Designing a minibinder for an acyl-CoA thioesterase

An exposed β-strand edge offers backbone hydrogen bonds that water can already satisfy. A binder has to replace that water with a well-aligned strand while fitting its side chains to the surrounding mixture of polar and nonpolar groups. This is the problem posed by a site on an acyl-CoA thioesterase from Acidobacteriota.

Target sequence: MPFRHPVTVQFDDADPRGILFYGRIHILAHRAFEAFVAAEVVDRWEDWFLADAFIVPIRQATATFHRPMRPGQRYVAEVSVSRIGESSFEVGTRFLEEADEGKVCAETRVTHVFADPARFRSMAIPAGIRSRLEAHLARQ

Starting minibinder, 68 residues: HVEFEILSEREYIEDGEPVRRLVARDPEGDIYVLVKTPEPLTVTVEFKYGAGVEALLRLEPLVRSFLS

Here is the predicted structure of the unmutated complex.
């Protein structure tokens, strides 16, 4: 079962027509991603978000828009791992209408790379983290 | 406001689909590649050196212009 995170679009996330600004989708996806990491990937929030041994920058982000997302509507972010490389992994997020989850409103795919903060060079995904990410990949 | 230098902008057909591609540089010298395909509308942003999620917020005006 994919990881799920509740999402509400706020008024300042939308343009004057009441449609979500395109850039805000990635902020919403990132919030869901942080919840996913804290729940499924590390034992403690600090082990990722305050880690000394690595940073995890974004290399690429893709957003696909099927239906408008609007303020005051409730959505679910459905998070999964779609690909794992030696130093990188890709997270997919599907934004579903809470009232009708057959309606996929938007999707994101974000490639993250583990990097050495002292050198800004890629590094292998730490083994414990890799095992946790792989557990969510195998469920496809 | 953040000023982006447009390095190139192309439109072409790939696998029967129109594709729009834009390459831009920010004041710090970082390179961003934006690719748009229609139906469904899909936008990809690539970061040459990697970025935090806040970089996607800084790109919002460029992305809006690119999509309009």
């Amino acid at each position: 079962m994919p990881f799920r995170h509740p999402v509400t679009v706020q008024f300042d996330d939308a343009d004057p027509r009441g449609i979500l600004f395109y850039g805000r989708i990635h902020i919403l996806a990132h919030r869901a991603f942080e919840a996913f990491v804290a729940a499924e990937v590390v034992d403690r929030w600090e082990d990722w978000f305050l880690a000394d041994a690595f940073i995890v920058p974004i290399r690429q982000a893709t957003a696909t828009f099927h239906r408008p997302m609007r303020p005051g509507q409730r959505y679910v972010a459905e998070v999964s791992v779609s690909r794992i490389g030696e130093s990188s992994f890709e997270v997919g997020t599907r934004f579903l209408e809470e009232a009708d989850e057959g309606k996929v409103c938007a999707e994101t795919r974000v490639t993250h790379v583990f990097a050495d903060p002292a050198r800004f060079r890629s590094m292998a995904i730490p083994a414990g983290i890799r095992s946790r990410l792989e557990a969510h990949l195998a469920r496809q | 406001h953040v000023e982006f230098e447009i390095l190139s902008e192309r439109e072409y057909i790939e696998d029967g689909e129109p594709v729009r591609r834009l390459v831009a540089r920010d004041p710090e010298g970082d390179i961003y590649v934006l690719v748009k395909t229609p139906e469904p509308l899909t936008v990809t942003v690539e970061f040459k050196y990697g970025a935090g999620v806040e970089a996607l917020l800084r790109l919002e005006p460029l992305v809006r212009s690119f999509l309009s």

The binder lays its fourth strand and the following loop along target R59 to H66, while its helix rests against target F21 to H30. All structures and effects on binding described here come from calculation, not laboratory measurement. Each candidate is made from, and compared with, the best design so far, called the reference.

If F47Y and A51I are made together, would you expect a stronger or weaker binder?

Result: Weaker, by prediction. Both loop positions keep their backbone hydrogen bonds to target R59 and I58, and binder E60 gains contact with target Y22. These contacts do not explain the decline. The starting design remains the reference.

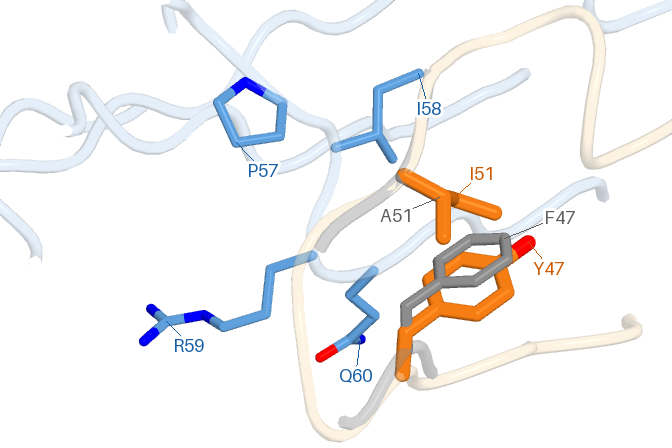
F47Y and A51I beside target P57 to Q60, with old side chains gray, new ones orange and target residues blue. Here and below, any dashes link polar atoms that lie close in one sampled model; some don't hold up in repeat predictions, and the text doesn't count them.

Is L41Y harmful or helpful to the complex?

Result: Harmful, in the model. Like leucine, tyrosine at this strand position lies against target F65 and pairs with its backbone. The larger, more polar side chain finds no new partner, so it may add bulk without a return.

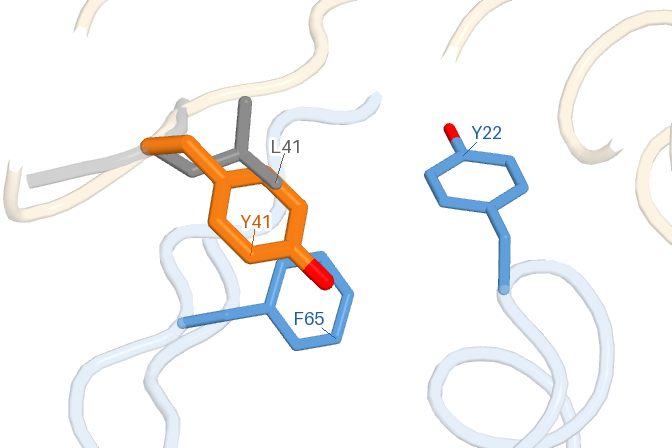
L41Y with target Y22 and F65.

How would you rate V43Y with F47Y for affinity: positive, negative or null?

Result: Most likely negative, as computed. On the strand, Y43 keeps the backbone bond to target A63, adds packing against Y22, H26, A63 and F65, and hydrogen-bonds to H26. Binder Y47 keeps the old loop contacts. Extra contacts evidently need not improve a design, though either mutation could be responsible.

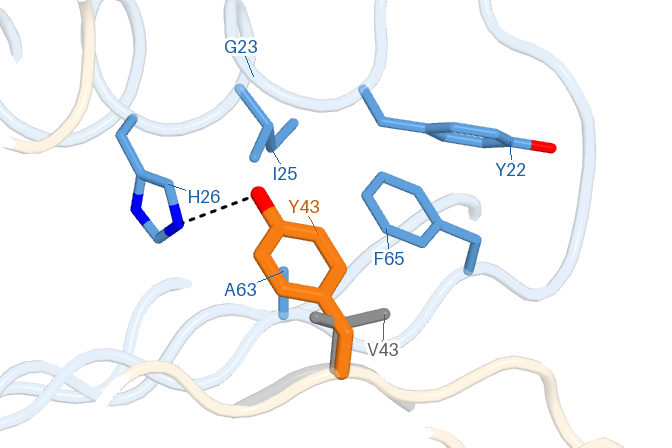
V43Y among target Y22, H26, A63 and F65.

Would T42Y with G52L give a stronger or weaker binder?

Result: Much weaker, by prediction, with no reliable bound arrangement. In the reference, strand residue T42 hydrogen-bonds to target T64, and loop residue G52 grazes target I58. Losing the small hydroxyl partner or glycine's backbone freedom could each disturb the fit.

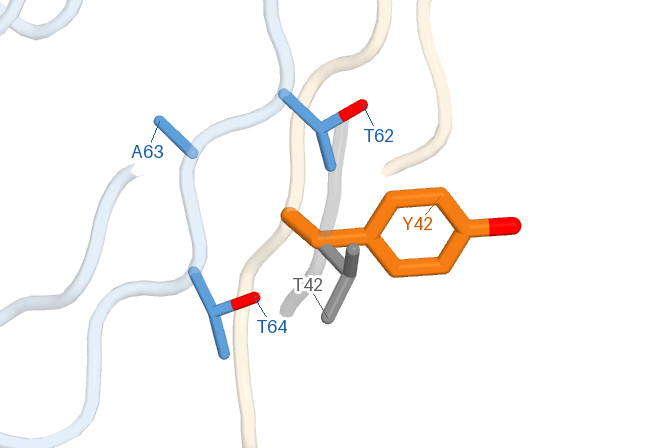
T42Y opposite target T62, A63 and T64.

Does E60Q help or harm the complex?

Result: Neither; it is predicted to be roughly neutral. The helix glutamate hydrogen-bonds to the backbone of target G23. Glutamine keeps that bond, adds one to the backbone of target Y22, and lies against F21 and Y22. The charge seems dispensable here, but the reference keeps E60.

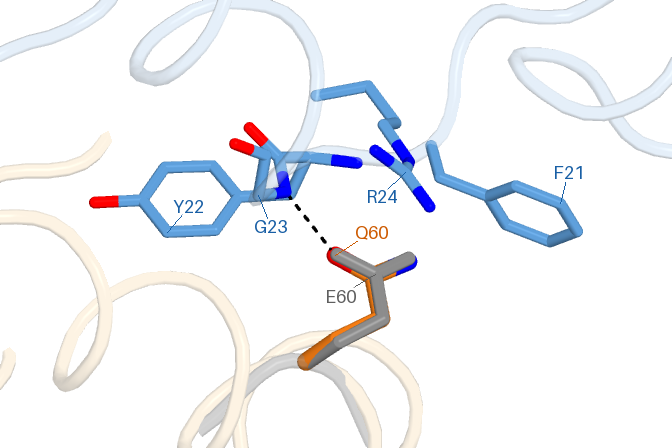
E60Q beside target F21 to R24.

Are E46K and L59I together positive, negative or null for affinity?

Result: Most likely positive, as computed. On the strand, K46 rests against target Q60 just as glutamate does. On the helix, I59 brushes target Y22, where leucine has no steady contact, and binder E60 gains packing and a hydrogen bond with that same residue. The helix may sit better, or the charge reversal may help. Both mutations enter the reference.

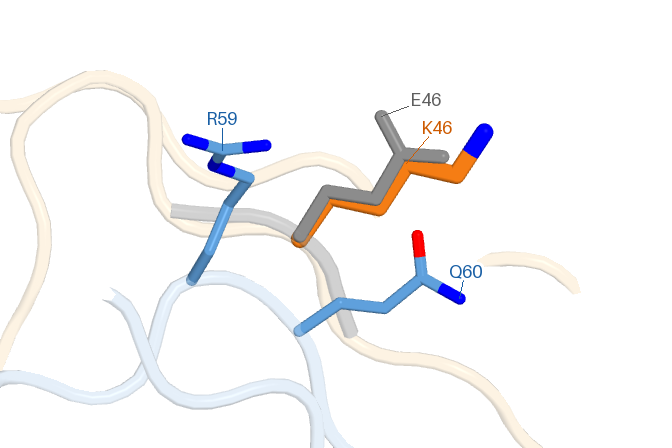
E46K near target R59 and Q60.

With V45W and L57Y, would you call the binder stronger or weaker?

Result: Weaker, in the model. Strand position 45 keeps its backbone bond but trades packing against target Y22 for H26 and A61. Helix position 57 keeps target I27 and loses G23 and R24. Neighboring contacts also shift, suggesting that the larger rings displace the existing packing.

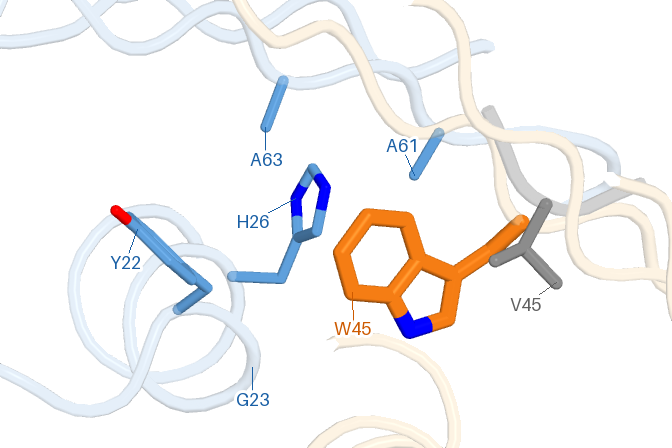
V45W among target Y22, H26, A61 and A63.

Is T44V with L57I harmful or helpful?

Result: Harmful, by prediction. Valine resembles threonine in shape but lacks its hydroxyl, so the strand's hydrogen bond to target T62 gives way to simple packing. On the helix, I57 loses target G23 and R24, and binder E60 loses its bond to target Y22. Either set of losses could matter.

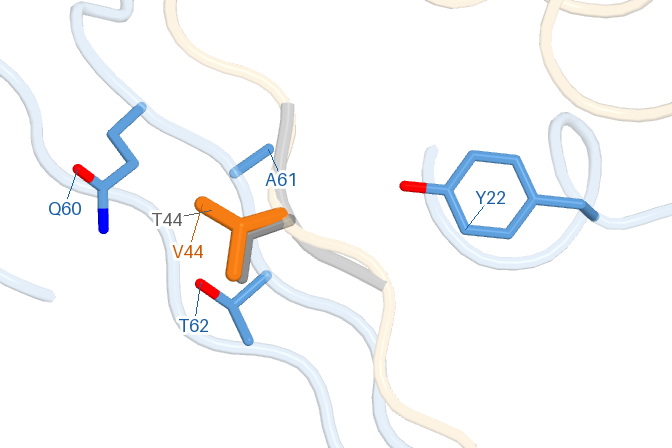
T44V with target Y22, Q60, A61 and T62.

How would you rate L57F with V63Q for affinity?

Result: Most likely strongly negative, with no dependable pose computed. In the reference, these helix residues supply nonpolar contacts, L57 to target G23, R24 and I27, and V63 to target Y22. A rigid ring at one position or a polar amide at the other may spoil that surface.

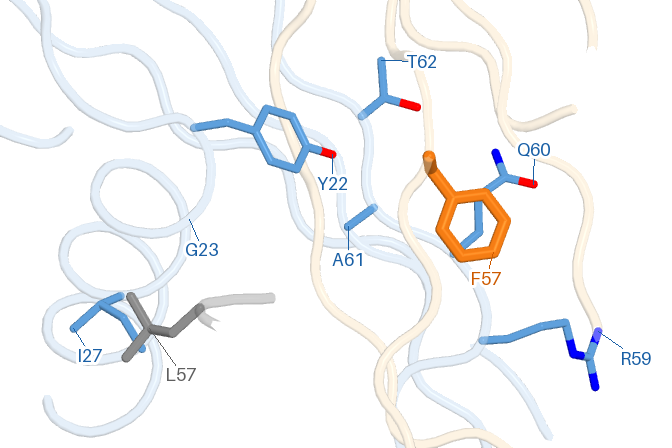
L57F laid onto the earlier design's pose, near target Y22, G23 and I27.

Do V43I and A51M make a stronger or weaker binder?

Result: Weaker, as modelled. Strand residue I43 retains valine's contacts. In the loop, M51 reaches target I55 and P57, while the backbone bond to target I58 passes from binder position 51 to G50. Binder V45, L56 and L57 each lose some packing, so the rearrangement may cost more than it gains.

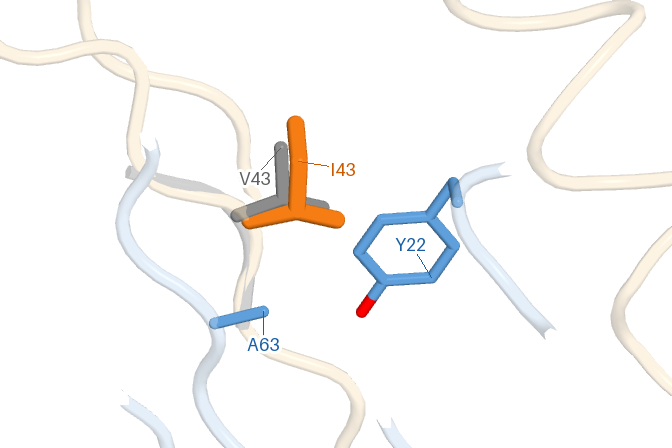
V43I beside target Y22 and A63.

Is L56F harmful or helpful to the complex?

Result: Helpful, by prediction. This helix position keeps target H26 and A61 and exchanges Y22 for I58. The ring plausibly fits the space between the target's helix and strand well enough to offset binder E60 losing target Y22 and binder L57 losing target G23. F56 joins the reference.

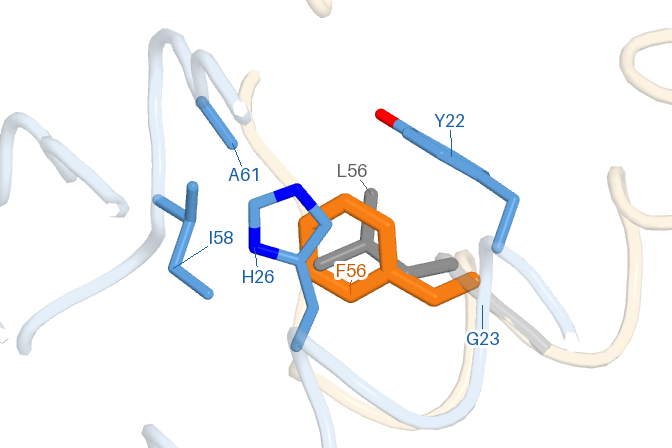
L56F among target Y22, H26, I58 and A61.

Would you rate V45I with F56T as positive, negative or null?

Result: Strongly negative for predicted affinity, and the binder cannot be placed with confidence. In the reference, strand residue V45 touches target Y22 and pairs with A61, while binder F56 spans target H26, I58 and A61. Enlarging one and shrinking the other may upset their joint fit, but the effects are not separated.

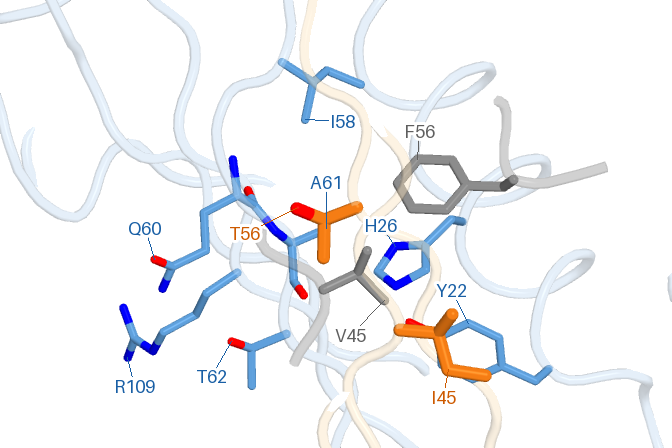
F56T and V45I laid onto the earlier design's pose, near target Y22, H26, I58 and A61.

If E54G is made, is the binder stronger or weaker?

Result: Neither; predicted binding is comparable to before. This helix position has no lasting target contact as glutamate or glycine, which probably explains why removing the side chain matters little. The reference keeps E54.

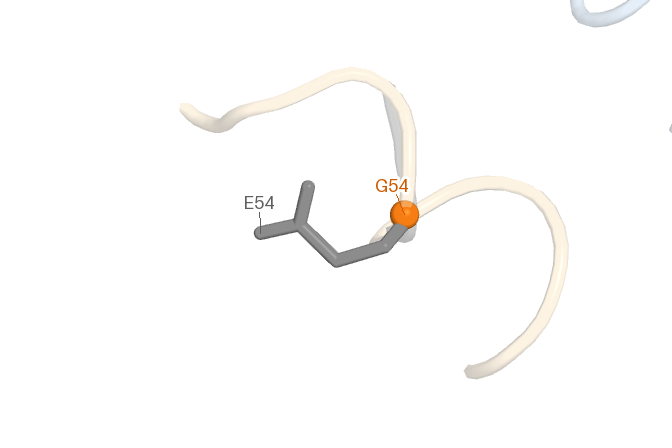
E54G, with no target residue close enough to draw.

Does K46R harm or help the complex?

Result: Neither; it is roughly neutral in the model. Arginine lies against target Q60 as lisine's close chemical counterpart, long and positively charged, and the two seem interchangeable at this strand position. K46 stays.

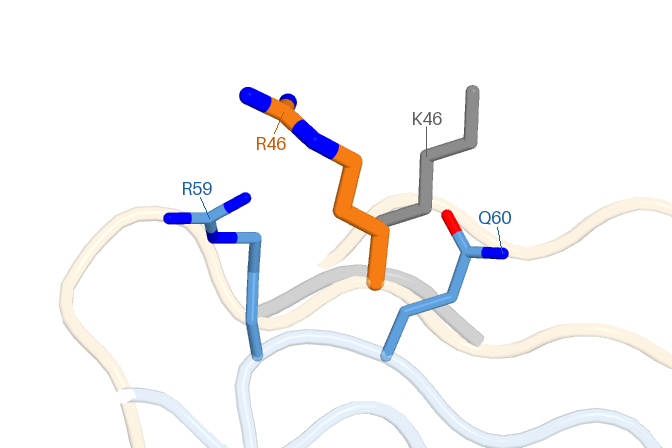
K46R near target R59 and Q60.

Is A51I with E60M positive, negative or null for affinity?

Result: Most likely strongly negative, as computed. Loop residue I51 keeps its backbone bond to target I58 and adds packing there. Helix residue M60 lies against target Y22 and H26, whereas E60 only skims F21 and G23. The contacts do not explain so large a drop, although methionine does give up glutamate's ability to bond well with backbone amides.

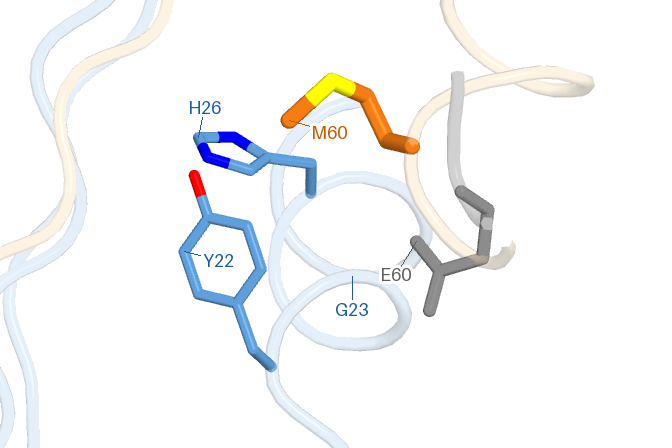
E60M with the old binder laid onto the new pose, near target Y22, G23 and H26.

Would I13E and Y49N leave the binder stronger or weaker?

Result: Neither; expected binding is about the same. Position 13 on the first strand and position 49 in the loop make no persistent target contact before or after, so their chemistry appears to matter little to the interface. Neither mutation is kept.

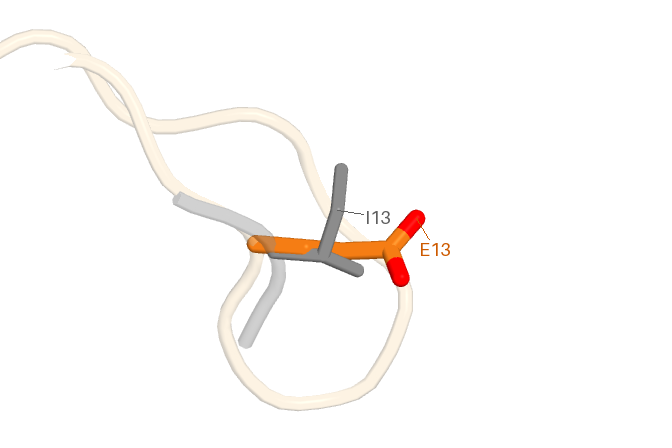
I13E, with no target residue near enough to show.

Is E54Y with F56L harmful or helpful?

Result: Very harmful, by prediction, leaving no trustworthy pose. F56L removes the helix ring that meets target H26, I58 and A61. Yet earlier references dock with L56, which casts suspicion on Y54, at least alongside leucine. Since binder E54 has no steady target contact, the mechanism is unclear.

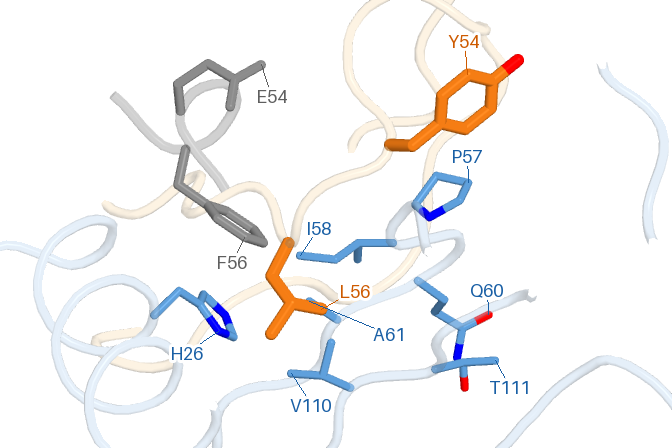
F56L and E54Y laid onto the earlier design's pose, near target H26, P57, I58 and A61.

How would you rate P40S with F56T for affinity?

Result: Most likely positive, as computed. At the start of the strand, serine only brushes target T64 to H66, where proline packs against T64 and H66. On the helix, T56 retains just target H26, but binder V53 gains target H26 and I58, and binder L41 gains target Y22. Replacing proline may let the interface settle differently around the smaller residue. F56T fares very differently beside V45I, so the credit belongs to the pair, and both mutations are kept.

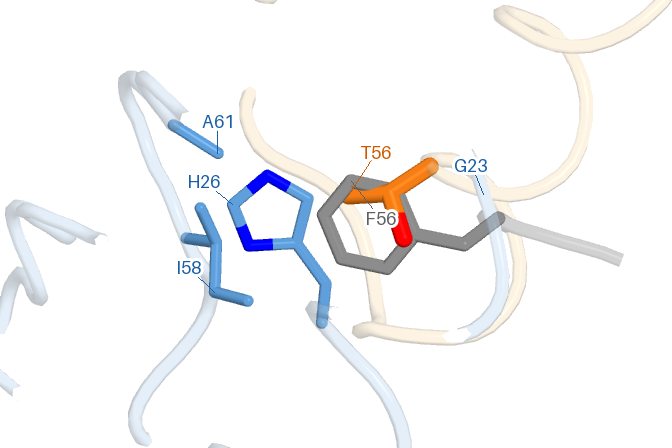
F56T among target G23, H26, I58 and A61.

That candidate is the best overall. It carries P40S, E46K, L56T and L59I, has a confidently modelled interface, and is predicted to bind far better than the start.

Final sequence: HVEFEILSEREYIEDGEPVRRLVARDPEGDIYVLVKTPESLTVTVKFKYGAGVEATLRIEPLVRSFLS

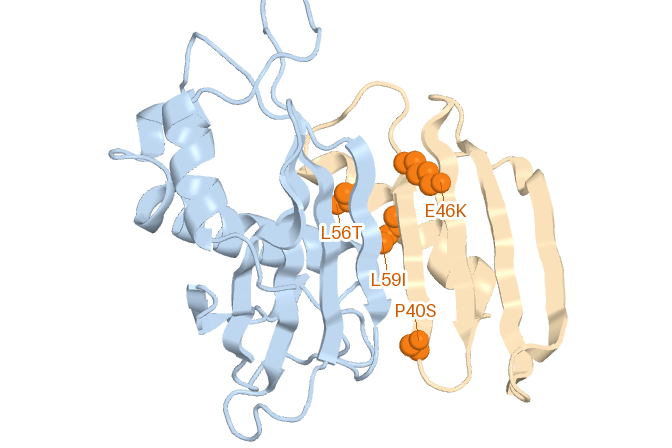
The whole final complex, with the target pale blue, the binder pale orange and side chains that differ from the start as orange spheres.

The predictions favor a binder that pairs with the target's strand edge: binder L41, V43, V45, F47 and A51 make backbone bonds to target F65, A63, A61, R59 and I58, respectively. Modest aliphatic side chains suit binder positions 41, 43 and 45, with phenylalanine at 47 and small residues at 51 and 52. Binder T42 and T44 offer hydroxyls to target T64 and T62, and lysine or arginine at 46 lies against target Q60.

On the binder's helix, they favor aliphatic V53, L57, I59, V63 and L67 covering the target from Y22 to H30, and a hydrogen-bonding glutamate or glutamine at 60. Binder R64 forms a salt bridge with target D15, though close to the like-charged target R17. Binder position 56 depends on context: phenylalanine improves on leucine, and threonine does well together with S40.

The predictions discourage new aromatics along the pairing strand or at binder positions 54 and 57, bulkier loop residues, and loss of polar groups at 44 and 60. Most of those warnings come from paired mutations, so they apply most firmly to the combinations tried.